The target is a bacterial SnoaL-like domain-containing protein: MTADRQELLRSLYAAFNARDIDTVVAAMSPDVDWPNGWQGGRVVGHEAVRRNWERQWAEIRPTVRPTAFSEREDGSLEVTVHQVVRDPSGALLDRTDVRHVYAFDGDLVGRMDVET

The starting nanobody, numbered sequentially along its chain, is: EVQLVESGGGVVQPGRSLRLSCAASGFTIRYSRMHWVRQAPGKGLEWIGNIVGRDGINYNPSLKSLVTISRDDSTNTLYLQMNSLRAEDTAIYYCARGRLLLGVPPDDLGNFDYWGKGTLVTVSS

In silico complex, binder last:
């Protein structure tokens, strides 16, 4: 169960890095609550997530690699993520580690929060 | 070396307007999150707002009607326009660069990696 969710999330990070939005949103609930990663705030639903990433990738190019998984007391899944952000030309803008915290709605991702 | 240098502070009368500048060097502000923060005498830091990439602008809701943030990419300069200044707007005004931590709240001051030294604005009759 937790191992299945970890494998799902690994595949979603790979799909994100490949810019395969369809694969990623297919694993999300229809009312998924996701952060607007670049400009701040949150977006809700598959179409809003898609637009958010398309807008973001027009300006910056993030790559995300999960390096550790941990389950919290409330059942949410915490992922340590190595994040590399480049500009459209490939120049490095930032490299850092963050935590992604996932709450599931059944078998689908329902919410993600970024913590530092 | 990243540097942020604020300017444009000074003494102004209530009701007047003022534009602050922040000259950035050592990085391109076009691909950055750039913030304005202020600290009134004896108070904590108050986030004013930011500008992110081409068209992302966020404001502290309590200040939104009083301020405008803009950026000139050709001179790598951030601006804060303040209108209808009041005595409570007396503060040191800082510009800051946010870390590229995708998905964190824009007003979390702990996520700013470079700060200017600030410019003092005194609103006094």

Every structure and binding outcome here is a computed prediction, not a measurement.

Would you keep the p.Arg33Asn candidate or drop it? Either way; predicted binding hardly shifts. In the binder's CDR1, Arg33 rests against target Trp38 and hydrogen-bonds to the backbone of Gly37 and Trp38. The shorter asparagine makes no lasting contact, but new CDR3 packing against target Gln56, Asp94 and Thr116 may compensate. The starting sequence remains the working design.

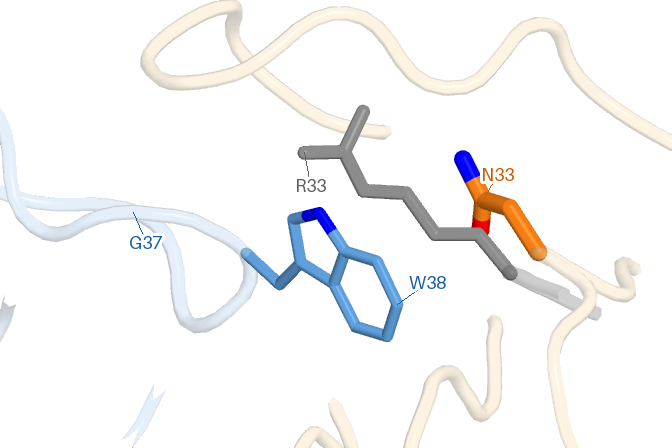
The p.Arg33Asn edit, with the old side chain gray, the new one orange, and target Gly37 and Trp38 blue. The close-ups each come from a single predicted structure, whose polar contacts are dashed; only those that persist from model to model count as bonds in the text.

Is predicted binding lost with p.Arg99Tyr? No, it is preserved. Arg99, in CDR3, hydrogen-bonds to target Thr96, whereas tyrosine finds no stable partner. Hydrogen bonds to target Gly37 and Gln39 also disappear, while binder Tyr31 gains contact with target Ile60. The contacts do not explain why these losses cost so little. Arg99 stays.

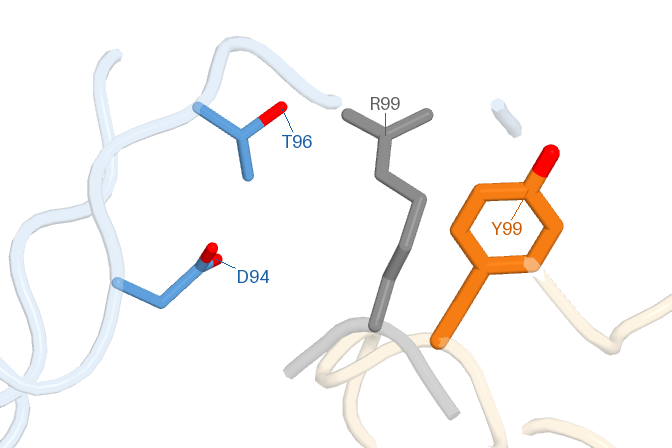
The p.Arg99Tyr edit with target Asp94 and Thr96.

Would you classify p.Tyr31Val as enhancing, reducing or neutral for predicted affinity? Neutral. The CDR1 tyrosine lies against target Asp87, Pro88 and Leu93, while valine only grazes Trp38, and binder Leu100 loses some contacts too. The ring's packing therefore seems dispensable, though the working design retains it.

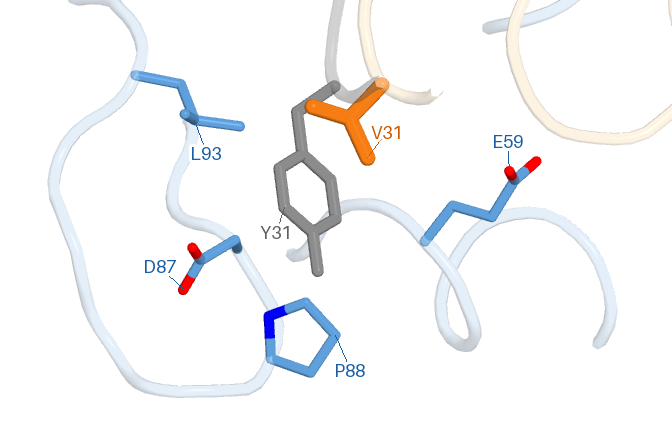
The p.Tyr31Val edit with target Glu59, Asp87, Pro88 and Leu93.

If you try p.Gly103Phe, what outcome do you anticipate? A decline in predicted binding. Gly103 joins the CDR3 backbone to that of target Gly37 through a hydrogen bond. Phenylalanine trades this for packing against target Trp34, Pro35, Gly37, His100, Met112 and Val114, while binder Arg33 and Leu100 also lose hydrogen bonds. The added bulk probably disturbs the loop's fit, and the edit is discarded.

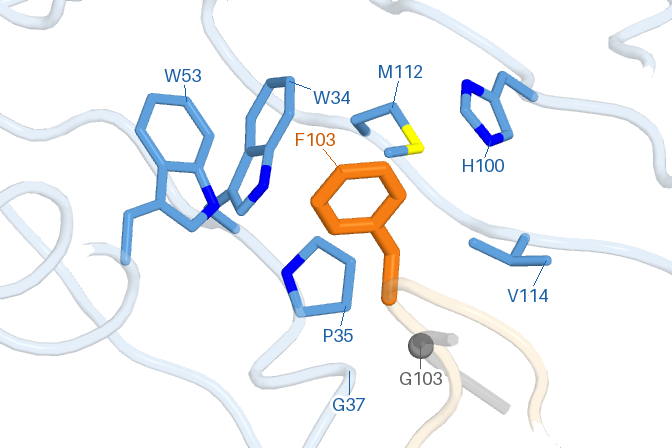
The p.Gly103Phe edit among target Trp34, Pro35, Gly37, Trp53, His100, Met112 and Val114.

Would you keep or drop p.Gly53Met? Drop it; predicted binding suffers badly. Gly53, in CDR2, only brushes target Trp38 and Glu59, yet with methionine the binder cannot be placed reliably on the target. A glycine with little contact may still matter because there is no room for a large side chain.

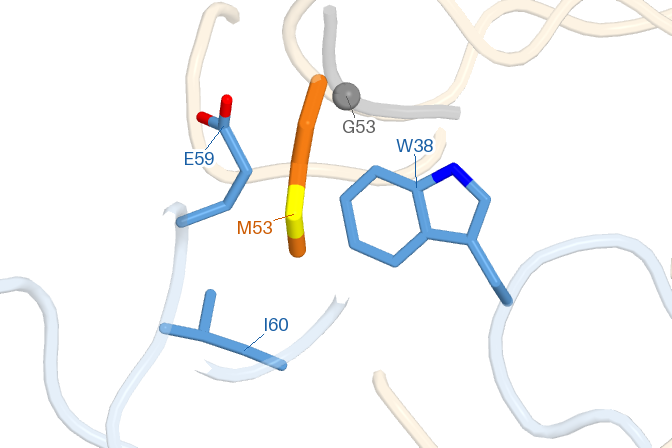
The p.Gly53Met edit near target Trp38, Glu59 and Ile60.

Is binding lost in the model with p.Leu100Ile? No, it is gained. Both CDR3 residues nestle against target Trp38, Val85, Leu93 and Asp94, and both hydrogen-bond through their backbone to target Gln83 and Asp94, so these contacts do not explain the gain. Isoleucine branches closer to the backbone and may steady the loop or fit this largely hydrophobic patch better. Ile100 enters the working design.

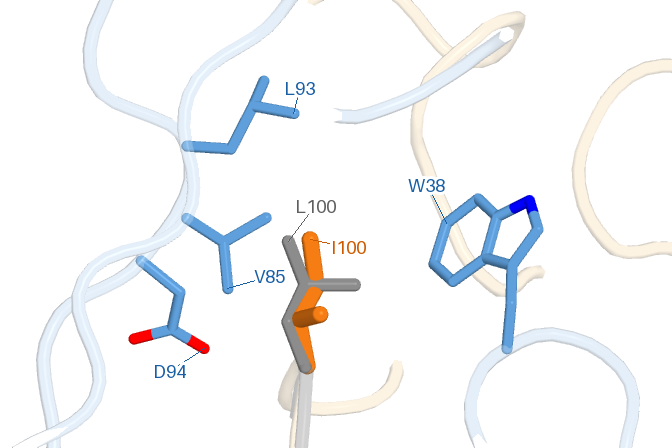
The p.Leu100Ile edit with target Trp38, Val85, Leu93 and Asp94.

Is p.Arg99His predicted to be affinity-enhancing, affinity-reducing or neutral? Affinity-reducing. In the working design, Arg99 forms a salt bridge with target Asp94 and hydrogen-bonds to Thr96 and the Arg95 backbone. Histidine manages only a hydrogen bond to Asp94. Shorter and mostly uncharged, it seems a poor substitute along this target strand, so arginine remains.

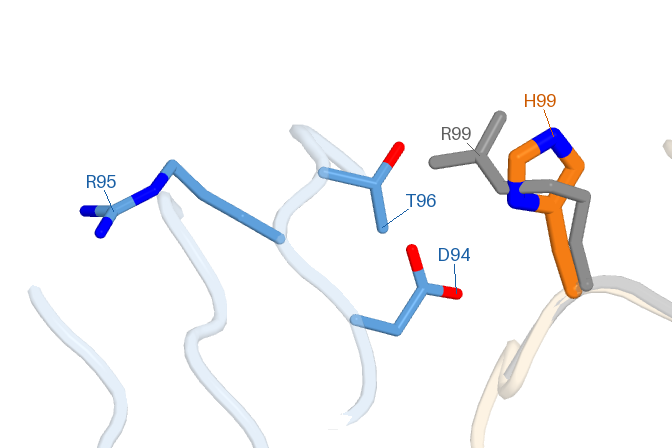
The p.Arg99His edit beside target Asp94, Arg95 and Thr96.

What would you anticipate from p.Gly53Leu? A steep decline in predicted binding. Glycine's light contact with target Trp38 and Glu59 gives way to a complex with no dependable arrangement. As with methionine, crowding is a plausible cause, though there are no new contacts to confirm it. Gly53 stays.

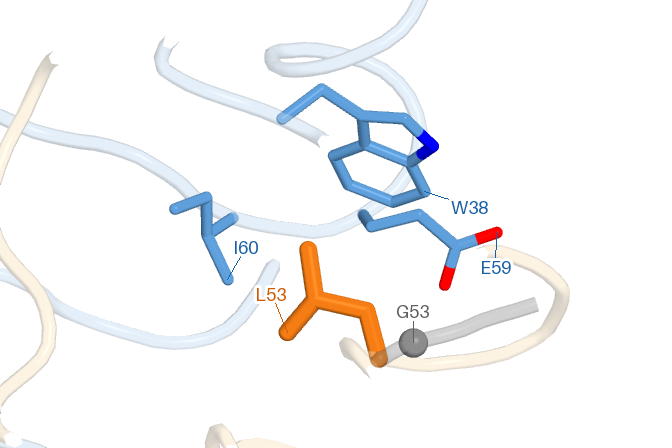
The p.Gly53Leu edit near target Trp38, Glu59 and Ile60.

Should the p.Arg99Leu candidate be kept or dropped? Dropped; modelled binding suffers greatly. Leucine merely skims target Asp94, and its side chain can supply neither arginine's salt bridge there nor its hydrogen bonds to target Arg95 and Thr96. A purely hydrophobic group appears ill suited to these polar partners.

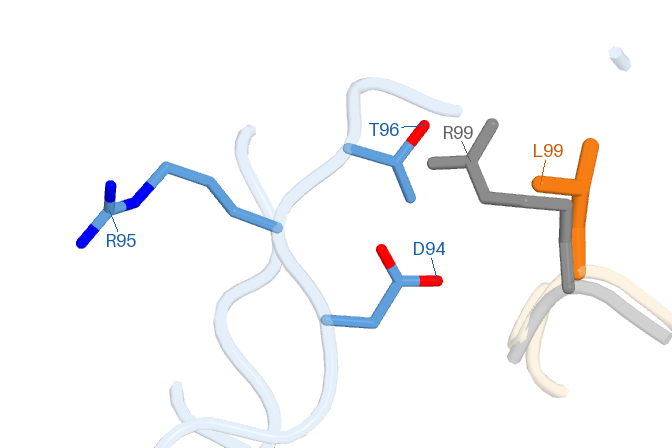
The p.Arg99Leu edit beside target Asp94, Arg95 and Thr96.

Does p.Ser32Glu cost any predicted binding? Yes, it declines. This CDR1 position is marginal in both forms, with serine just reaching target Trp38 and glutamate just reaching Leu93. Binder Val52 also loses its packing against target Gln39. The larger, charged residue may unsettle the neighbouring loops, but the contacts leave the cause uncertain. Ser32 is retained.

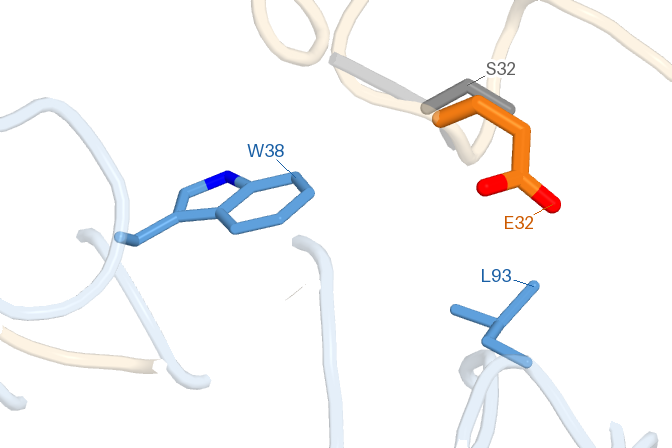
The p.Ser32Glu edit with target Trp38 and Leu93.

Does p.Val52Tyr count as enhancing, reducing or neutral for computed affinity? Reducing. Either side chain at this CDR2 position sits against target Trp38 and Gln39, but with tyrosine, binder Asp55 loses its hydrogen bond to Gln39. The ring finds no new partner and may displace a useful neighbour, so valine stays.

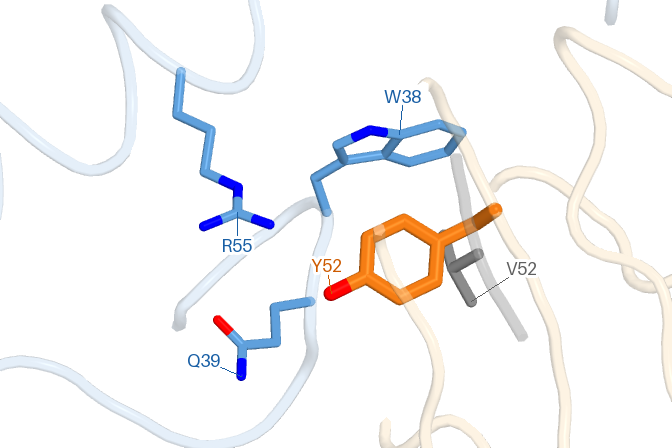
The p.Val52Tyr edit with target Trp38, Gln39 and Arg55.

If the binder takes on p.Ile100Ser, what do you expect? Weaker predicted binding. Isoleucine's packing and backbone hydrogen bonds give way to faint contact with target Gln83, Asp94, Thr96 and Val98. Binder Arg99 also loses its hydrogen bonds to target Arg95 and Thr96, and binder Val104 leaves target Val114. This suggests that a hydrophobic residue here anchors much of CDR3. The working design keeps Ile100.

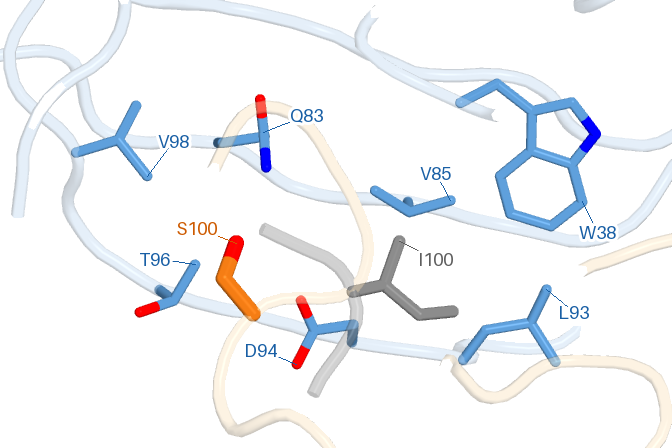
The p.Ile100Ser edit among target Trp38, Gln83, Val85, Leu93, Asp94, Thr96 and Val98.

With Ile100 in the binder, would you keep or drop p.Arg99Tyr? Drop it; predicted binding falls sharply. Tyrosine makes only glancing contact with target Asp94. The same edit is neutral in the starting design, where arginine's only steady partner is target Thr96. Here arginine also engages Asp94 and Arg95, so there is probably more to lose. An edit's effect can depend on the design that receives it.

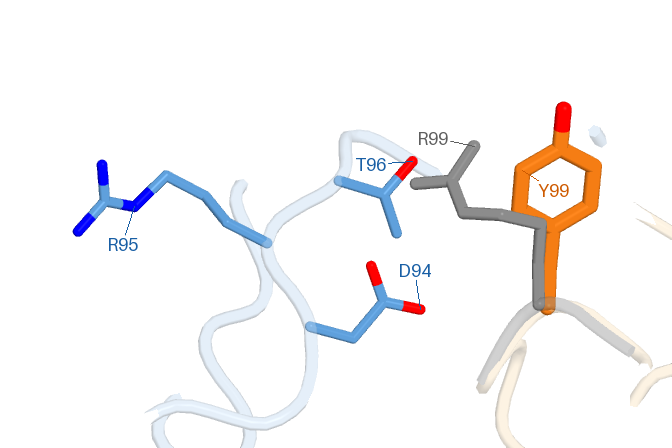
The p.Arg99Tyr edit beside target Asp94, Arg95 and Thr96.

Is predicted binding lost with p.Gly103Trp? Yes, and by a wide margin. Glycine provides a backbone hydrogen bond to target Gly37, whereas the tryptophan candidate yields no trustworthy bound structure. Together with the phenylalanine result, this suggests that the loop runs too close to the target to accept a bulky ring. Gly103 remains.

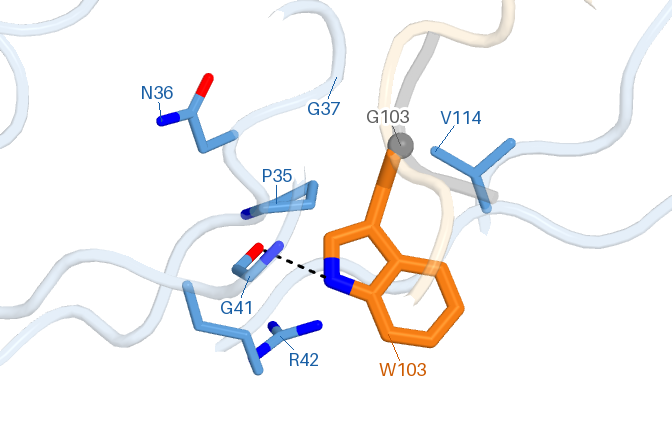
The p.Gly103Trp edit among target Pro35, Asn36, Gly37, Gly41, Arg42 and Val114.

How would you classify p.Leu102Tyr for predicted affinity: enhancing, reducing or neutral? Neutral. Leu102, in CDR3, fits against target Gly37, Trp38, Ile60, Pro62 and Gln83, whereas tyrosine lies on Thr96, Val98 and Thr116. Meanwhile binder Leu101 moves from target Thr96 to Gly37 and Trp38, adding a backbone hydrogen bond with Gly37. The neighbours roughly exchange roles, which may explain the even result. The edit is not carried forward.

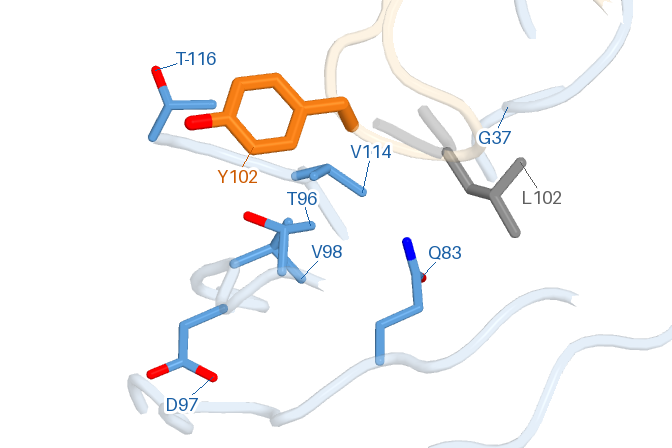
The p.Leu102Tyr edit among target Gly37, Gln83, Thr96, Asp97, Val98, Val114 and Thr116.

If you try p.Arg33Gln, what outcome do you anticipate? An improvement in predicted binding. Glutamine gives up arginine's hydrogen bond to target Gly37 but still leans on Trp38 and bonds to its backbone, and binder Leu101 gains contact with target Val98. Glutamine may be long enough to hold Trp38, which asparagine fails to do in the starting design, while letting CDR3 settle better than arginine does. Gln33 joins the working design.

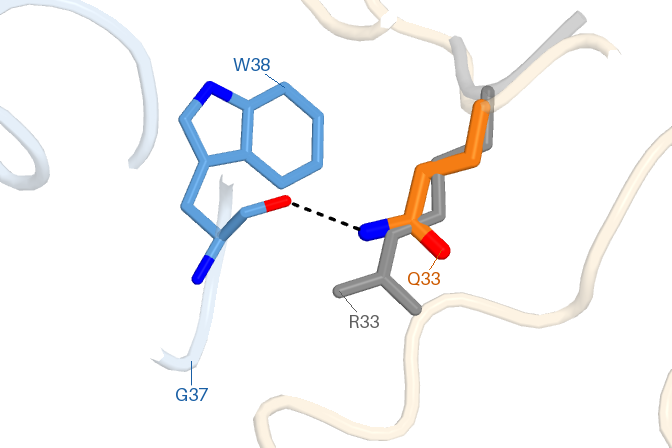
The p.Arg33Gln edit with target Gly37 and Trp38.

The best design combines p.Leu100Ile and p.Arg33Gln. It is predicted to bind far better than the starting nanobody, with moderate confidence in the modelled interface.

Its sequence is: EVQLVESGGGVVQPGRSLRLSCAASGFTIRYSQMHWVRQAPGKGLEWIGNIVGRDGINYNPSLKSLVTISRDDSTNTLYLQMNSLRAEDTAIYYCARGRILLGVPPDDLGNFDYWGKGTLVTVSS

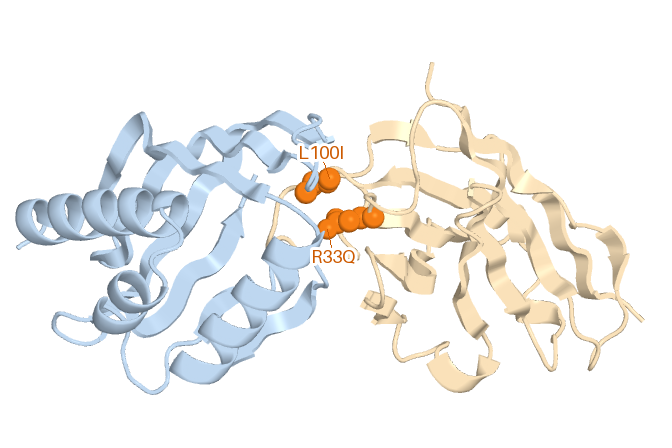
The whole final complex, with the target pale blue, the binder pale orange, and the side chains from p.Arg33Gln and p.Leu100Ile as orange spheres.

The predictions favor an interface carried largely by CDR3. Binder position 100 is best filled by a hydrophobic side chain against target Trp38, Val85 and Leu93, with isoleucine ahead of leucine. Beside that isoleucine, position 99 favors arginine, whose charge and reach suit the target strand from Asp94 to Thr96. Binder Leu101, Leu102 and Val104 add nonpolar packing, and Gly103 pairs with the backbone of target Gly37. Around target Trp38 and Gln39, the models prefer a neutral, polar glutamine at binder position 33 and a compact valine at 52. Binder positions 31 and 102 tolerate the replacements tried, without benefit.

The predictions argue against bulky residues in place of binder Gly53 or Gly103, tyrosine at 52, glutamate at 32, serine at 100, and giving up Arg99 once Ile100 is present.